# Editing a nanobody against a Pseudomonas Arc family DNA-binding protein

The target, an Arc family DNA-binding protein from Pseudomonas: MSREDSQFKLRMPAELREKVEASAKEAKRSLNAEIVARLEDSLAEVSPPQTLLPAAKAKELAAASRQKISSVIKNRVAENVSRAIRFGHASTEIEVRDLELEFLSDKAFDELSASISSYLNDAGYVAEWDGPLYLSVSFEDS

The starting nanobody (VHH): QVQLVESGGGLVQVGGSLRLSCVVSGSDLNRAVLGWYRQAPGKRREMVADISRLGTAYYAGSVKGRFTISRDNAKKTSYLQMNNVKPEDTGVYYCRLISRRSYWGQGTQVTVSS

Modelled complex:
Amino acid sequence: MSREDSQFKLRMPAELREKVEASAKEAKRSLNAEIVARLEDSLAEVSPPQTLLPAAKAKELAAASRQKISSVIKNRVAENVSRAIRFGHASTEIEVRDLELEFLSDKAFDELSASISSYLNDAGYVAEWDGPLYLSVSFEDS
Amino acid sequence: QVQLVESGGGLVQVGGSLRLSCVVSGSDLNRAVLGWYRQAPGKRREMVADISRLGTAYYAGSVKGRFTISRDNAKKTSYLQMNNVKPEDTGVYYCRLISRRSYWGQGTQVTVSS
């Protein structure tokens, strides 16, 4: 009759909760549904269903996947910057062709690239995109 | 608008060399990758090589070590140096500008004969 799923309490930093609540509102679903969807995506190896999803659901899942792509790119930047520091370099270039960004809509790519550039600029880096294939990151003194 | 014009195609003997050029107009090449693709009859178009604004090159495994891509940003030109060519290198070679959008040249034929 009632839901048989177990429950537990989750303590969230206020800033994180605000971001997840905003994302859930934009996706027109509850906070719990948003969190569960993100955890499922984080733990899943993608195996597309054999049945056709409703377009609204496909759009929702594609948007969630773009957030995962952002995290992958940020991790690569961190790894490449760490390597550059070890060798005394002041810049690095990150190749991302395996993420197939050229097939994103213009809006989706613009949002993704701007978000990553802003994140890097806020940390003091100069970030430049060469199309959807390369991201250059430099940290030279001016 | 953006135009890409390939040149340098033609007949080349197996083991020979050929240099392709692609002149780009209508773009400042900032934030752009320049690439070369090829299509043999009855096959899909495949990537051969591309090169970032900063000069980082990427090659298909089938051409690595034999082909060299370069770019001259001042002349807005991409080059593909094809060495030790093989019969499987026969096809139409297309220049590609890869930026927020992709732009293609009309192609130049390369034919490898024995």
């Amino acid at each position: 009759m009632s839901r048989e799923d177990s429950q537990f309490k989750l303590r969230m930093p206020a800033e994180l909760r605000e971001k997840v609540e905003a994302s859930a509102k934009e996706a027109k679903r509850s906070l719990n549904a948003e969190i569960v969807a993100r955890l499922e995506d984080s733990l899943a190896e993608v195996s597309p269903p054999q049945t056709l999803l409703p377009a609204a659901k496909a759009k929702e899942l594609a948007a969630a996947s773009r957030q995962k792509i952002s995290s992958v790119i940020k991790n690569r930047v961190a790894e490449n910057v760490s390597r550059a520091i070890r060798f005394g370099h002041a810049s690095t270039e990150i190749e991302v062709r395996d993420l197939e960004l050229e097939f994103l809509s213009d809006k989706a790519f613009d949002e993704l690239s701007a978000s990553i550039s802003s994140y890097l600029n806020d940390a003091g880096y100069v970030a430049e995109w060469d199309g959807p294939l390369y991201l250059s990151v430099s940290f030279e003194d001016s | 608008q953006v135009q890409l014009v390939e040149s340098g195609g033609g007949l080349v003997q197996v083991g020979g060399s050929l240099r392709l050029s692609c002149v780009v107009s209508g773009s400042d090449l900032n934030r752009a990758v320049l690439g070369w693709y090829r299509q043999a009859p009855g096959k899909r178009r495949e990537m051969v090589a591309d090169i970032s604004r900063l000069g980082t090159a990427y090659y298909a495994g089938s051409v690595k070590g034999r082909f060299t891509i370069s770019r001259d940003n001042a002349k807005k030109t991409s080059y593909l140096q094809m060495n030790n060519v093989k019969p499987e290198d026969t096809g139409v070679y297309y220049c590609r500008l890869i930026s927020r959008r992709s732009y293609w040249g009309q192609g130049t034929q390369v034919t490898v004969s024995s």

The site was a largely acidic surface: strands bearing target Glu93, Glu128, Asp130, Leu133 and Tyr134, a loop with Pro132, and helices with Arg97, Glu102 and Asp110. Numbering runs sequentially along each chain, with no antibody scheme.

All structures and binding effects here were computed, not measured. Each variant was compared with the baseline, the best design so far, and its edits were dropped unless I say they were kept.

## The patch around target Pro132 and Leu133

The first variant changed nanobody Leu34 to Val and Ile98 to Trp. Leu34 had no lasting target contact, while Ile98, in CDR3, rested on target Pro132 and Leu133. In summary, the pair was a predicted setback. The variant could not be placed reliably. Trp may have been too bulky for that patch, though the effect of Val34 could not be separated out.

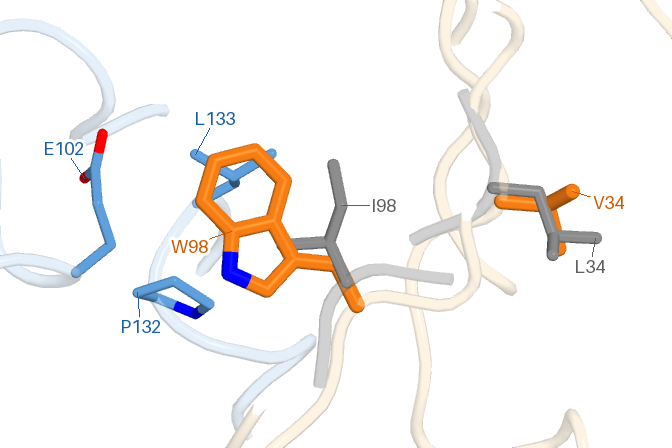
Ile98 to Trp and Leu34 to Val with target Glu102, Pro132 and Leu133, showing old side chains in gray, new ones in orange and target residues in blue. These views use one predicted model apiece and draw its polar contacts as dashes; the discussion ignores those that don't recur across predictions.

Ile98 to Trp was next paired with Ser52 to Phe. Ser52, in CDR2, had hydrogen-bonded to target Glu93 and touched Tyr134. Applied to the baseline, these edits strongly disfavored predicted binding. Again no dependable pose emerged. Phe lacks Ser's hydroxyl, and either large ring could have crowded the interface.

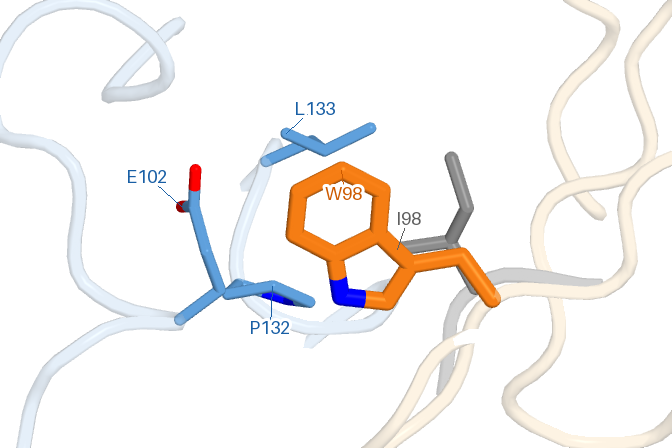
Ile98 to Trp with target Glu102, Pro132 and Leu133.

## CDR2 along target Tyr134

Nanobody Asp50 to Gly replaced a residue that formed a salt bridge with target Arg97 and a hydrogen bond with Tyr134. For this variant, modelled binding deteriorated sharply. Its position on the target was uncertain, but this was a lone edit, so the carboxylate linking those target residues was probably an anchor.

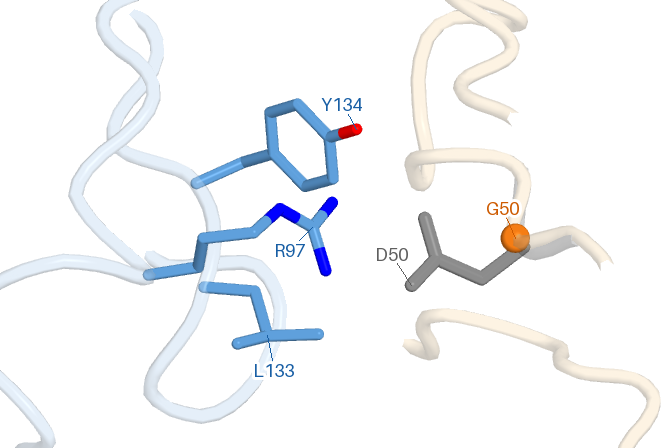
Asp50 to Gly, laid onto the earlier design's pose, with target Arg97, Leu133 and Tyr134.

Nanobody Tyr58 to Gly removed a ring that leaned against target Arg97. The computed result was an improvement, and this became the baseline. Gly58 and Thr56 each gained a backbone hydrogen bond to target Tyr134, Asp50 packed against that same residue, and framework Met47 met Arg97. Losing the ring apparently let CDR2 settle closer.

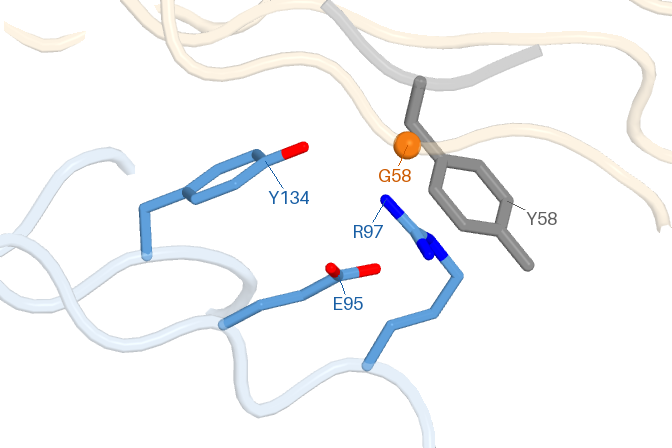
Tyr58 to Gly with target Glu95, Arg97 and Tyr134.

Then came nanobody Leu54 to Arg with Thr56 to Ile. Leu54 had touched target Glu93, while Thr56 hydrogen-bonded to Glu93 and lay against Tyr134, alongside its backbone bond. Together the edits were predicted to weigh heavily against binding. No trustworthy pose was available to explain why, and neither edit could be blamed alone.

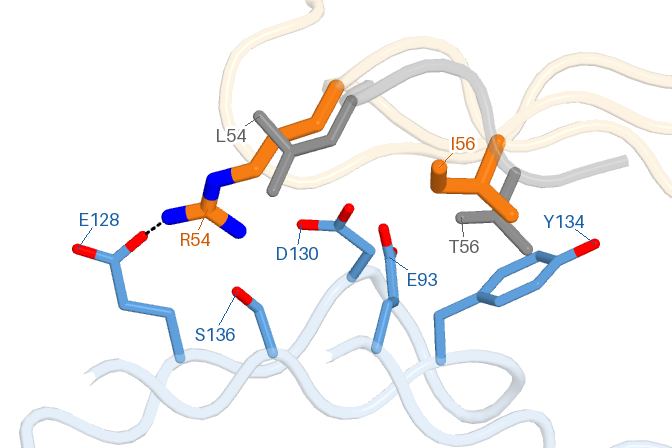
Leu54 to Arg and Thr56 to Ile with target Glu93, Glu128, Asp130, Tyr134 and Ser136.

Nanobody Gly58 to Ser added a small side chain where the backbone bonded to target Tyr134. Binding was expected to weaken. Ser58 hydrogen-bonded to target Glu95 and Tyr134, but Thr56 lost its backbone bond to Tyr134. Even a small side chain seemed to disturb the close fit.

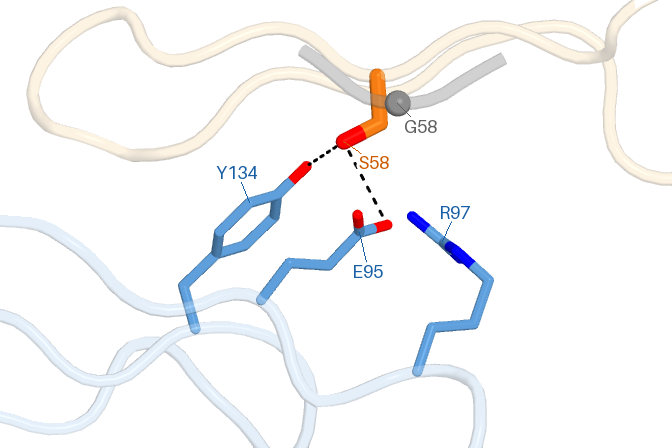
Gly58 to Ser with target Glu95, Arg97 and Tyr134.

## The acidic residues facing CDR3 and CDR2

Arg96 to Thr, in CDR3, replaced the salt-bridge partner of target Glu102. The prediction was a setback. Thr96 made no persistent target contact, presumably because a short, neutral side chain could neither reach the glutamate nor complement its charge.

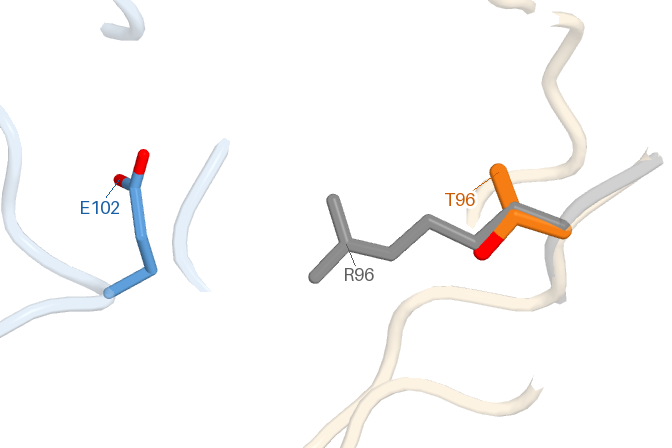
Arg96 to Thr with target Glu102.

The next variant combined nanobody Arg53 to Ser with Thr56 to Met. Arg53 had a salt bridge to target Glu128 and a backbone hydrogen bond to Asp130; Thr56 still engaged Glu93 and Tyr134. On the baseline, the pair favored computed binding, and both edits were kept.

Ser53 retained the backbone bond and added a side-chain hydrogen bond to Asp130. Met56 lay across Glu93 and Tyr134, preserving the backbone bond to the latter. These contacts may have outweighed the loss of the salt bridge, the Thr56 bond to Glu93, and a backbone bond between nanobody Arg31 and target Gly131. Neither edit was tested alone.

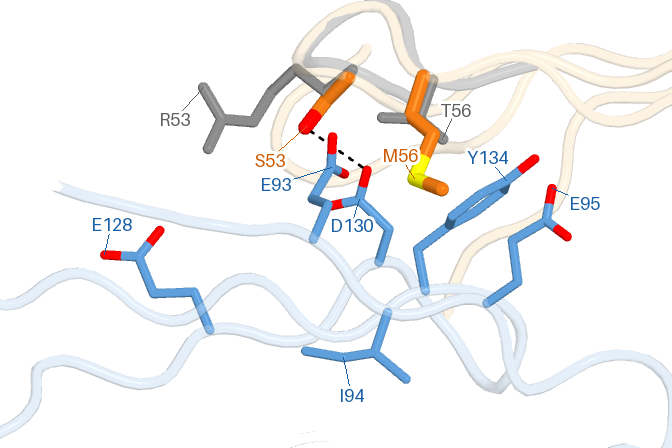
Thr56 to Met and Arg53 to Ser with target Glu93, Ile94, Glu95, Glu128, Asp130 and Tyr134.

Nanobody Leu54 to Arg returned, now with Ile98 to Val. In this baseline, Leu54 touched target Glu93 and Ile98 touched Leu133. Modelled binding improved, and both edits were carried forward.

Arg54 ran along target Glu93 and Ser136, hydrogen-bonded to Ser136 and formed a salt bridge with Glu128. Val98 contacted Pro132 and Leu133, and nanobody Arg101 gained a salt bridge to target Asp106. Arg54 plausibly took over the charge pairing that Arg53 had given up, though Val98 may share the credit. The earlier Arg54 variant might therefore have suffered from Ile56, or from having Arg53 next door.

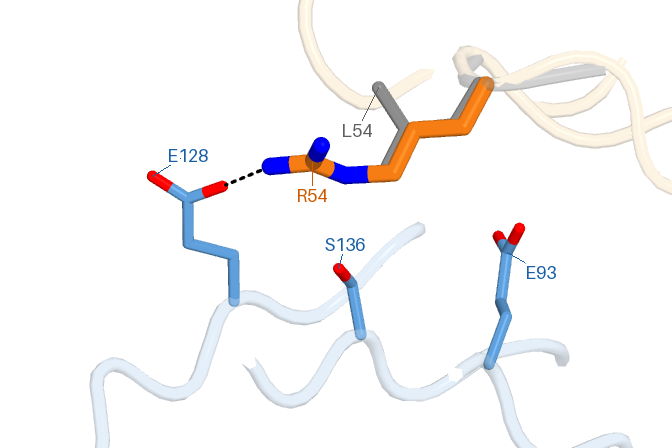
Leu54 to Arg with target Glu93, Glu128 and Ser136.

## The strand face from target Glu93 to Ser136

Nanobody Gly58 to His revisited the position whose backbone bonded to target Tyr134. This was a predicted setback. His58 touched target Glu95, but the backbone bonds from positions 56 and 58 to Tyr134 disappeared, as did the Met56 contact with Glu95 and the Arg101 salt bridge. As with Tyr and Ser, a side chain here seemed to hinder the backbone's approach.

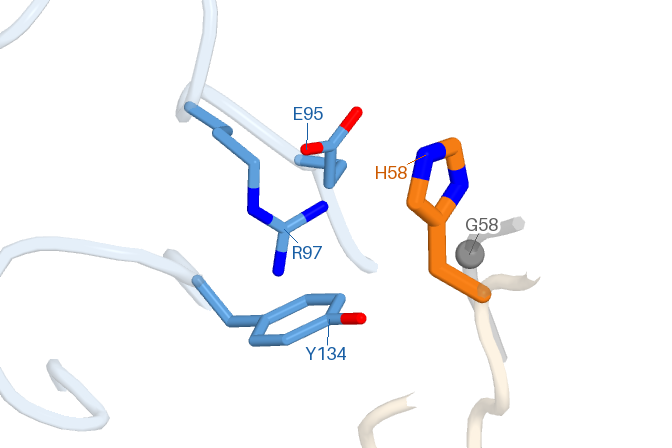
Gly58 to His with target Glu95, Arg97 and Tyr134.

Nanobody Ser52 to Met was combined with Met56 to Leu. Ser52 had bonded to target Glu93 beside Tyr134, and Met56 had spanned Glu93, Glu95 and Tyr134. These edits strongly disfavored binding in the model.

Met52 touched Glu93 and Tyr134 without the hydrogen bond, and Leu56 reached only Glu93. Nanobody Met47 left target Arg97, and Arg54 lost its bond to Ser136. New salt bridges, from Arg54 to Glu93 and from Arg100 to target Asp106, evidently did not compensate for what looked like a loosened CDR2.

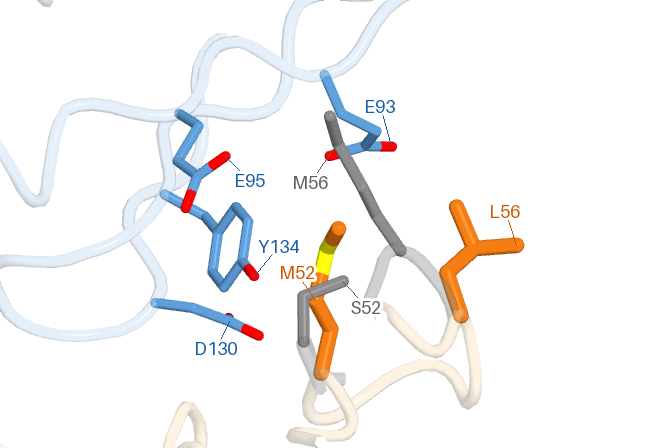
Ser52 to Met and Met56 to Leu with target Glu93, Glu95, Asp130 and Tyr134.

Another variant changed nanobody Val33 to Glu and Arg54 to Tyr. Val33, in CDR1, had nestled against target Asp130, Leu133 and Tyr134, while Arg54 engaged Glu93, Glu128 and Ser136. Predicted binding fell steeply, and the complex had no well-defined arrangement. Adding a negative charge near Asp130 and removing a positive one near Glu128 could each have hurt.

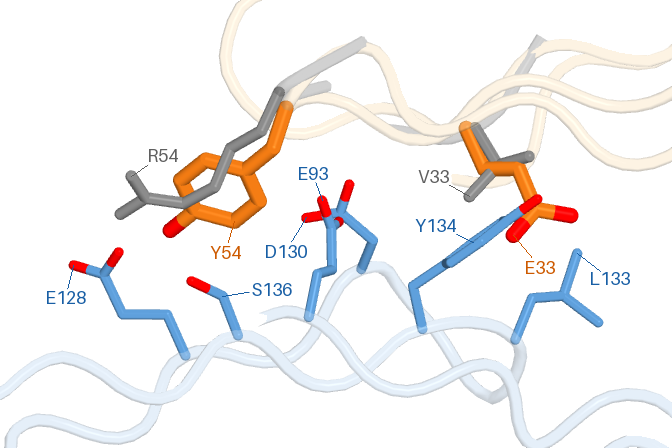
Arg54 to Tyr and Val33 to Glu, laid onto the earlier design's pose, with target Glu93, Glu128, Asp130, Leu133, Tyr134 and Ser136.

Nanobody Ser53 to Thr came with Ser99 to Gly. Ser53 had hydrogen-bonded to target Asp130, and Ser99 only grazed Gly131 and Pro132. The computed outcome was a setback. Both replacements kept those contacts, while Arg101 lost its salt bridge to target Asp106. Gly may have loosened CDR3, but the local contacts offered no clear explanation.

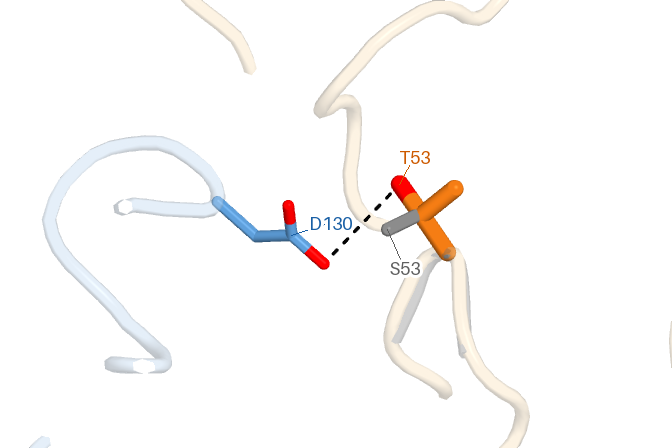
Ser53 to Thr with target Asp130.

Nanobody Ser52 to Thr and Arg54 to Phe altered the hydroxyl-bearing residue at target Glu93 and the partner of Glu128 and Ser136. Applied to the baseline, they were expected to impair binding severely. Thr52 kept Ser's contacts, while Phe54 touched Glu93 and Ser136 without the salt bridge or hydrogen bond. Met56 left Glu95, and positions 56 and 58 lost their backbone bonds to Tyr134. The missing charge, Thr's extra methyl, or both may have shifted the loop.

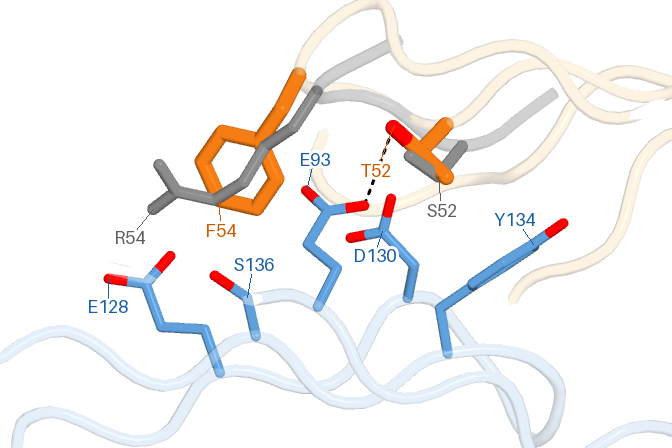
Arg54 to Phe and Ser52 to Thr with target Glu93, Glu128, Asp130, Tyr134 and Ser136.

Nanobody Ser52 to Tyr was a single edit to the residue sitting against target Glu93 and Tyr134. For this variant, modelled binding deteriorated greatly, and no convincing pose was found. Tyr also carries a hydroxyl, but on a long ring, so the likely problem was space. That would fit the Phe, Met and Thr variants too, although each included another edit.

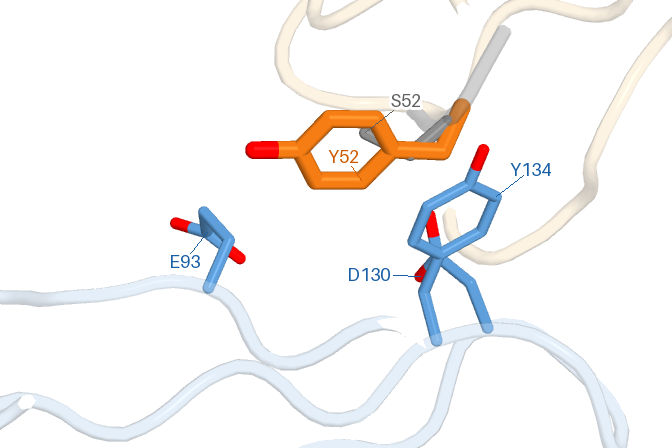
Ser52 to Tyr with target Glu93, Asp130 and Tyr134.

## What this target wants from a binder

The best design carried Arg53 to Ser, Leu54 to Arg, Thr56 to Met, Tyr58 to Gly and Ile98 to Val. It was predicted to bind far better than the start, with moderate confidence in the modelled interface.

Its sequence: QVQLVESGGGLVQVGGSLRLSCVVSGSDLNRAVLGWYRQAPGKRREMVADISSRGMAGYAGSVKGRFTISRDNAKKTSYLQMNNVKPEDTGVYYCRLVSRRSYWGQGTQVTVSS

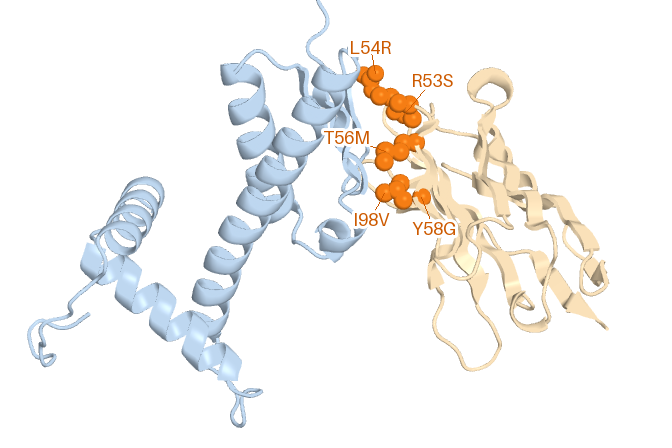
The whole final complex, with the target in pale blue, the nanobody in pale orange and side chains that differ from the start as orange spheres.

The predictions favored a CDR2 lying close against target Tyr134. Single edits supported nanobody Asp50 for target Arg97 and Tyr134, a small Ser52 for Glu93, and Gly58 for the backbone approach. Paired edits supported Ser53 at target Asp130, a long, positive Arg54 at Glu128, and a flexible Met56 across Glu93, Glu95 and Tyr134.

Around that core, the models favored compact hydrophobic residues, nanobody Val33 and Val98, by target Leu133, and arginines facing the acidic helices. Nanobody Arg96 had direct support as the partner of target Glu102; Arg100 and Arg101 paired with Asp110 and Asp106 but were never edited.

The predictions argued against bulk at nanobody position 52, the side chains tried at 58, and removing the charge at 50 or 96. Less certainly, since they came in pairs, they also argued against Glu at 33, aromatics at 54, Ile or Leu at 56, and Trp at 98.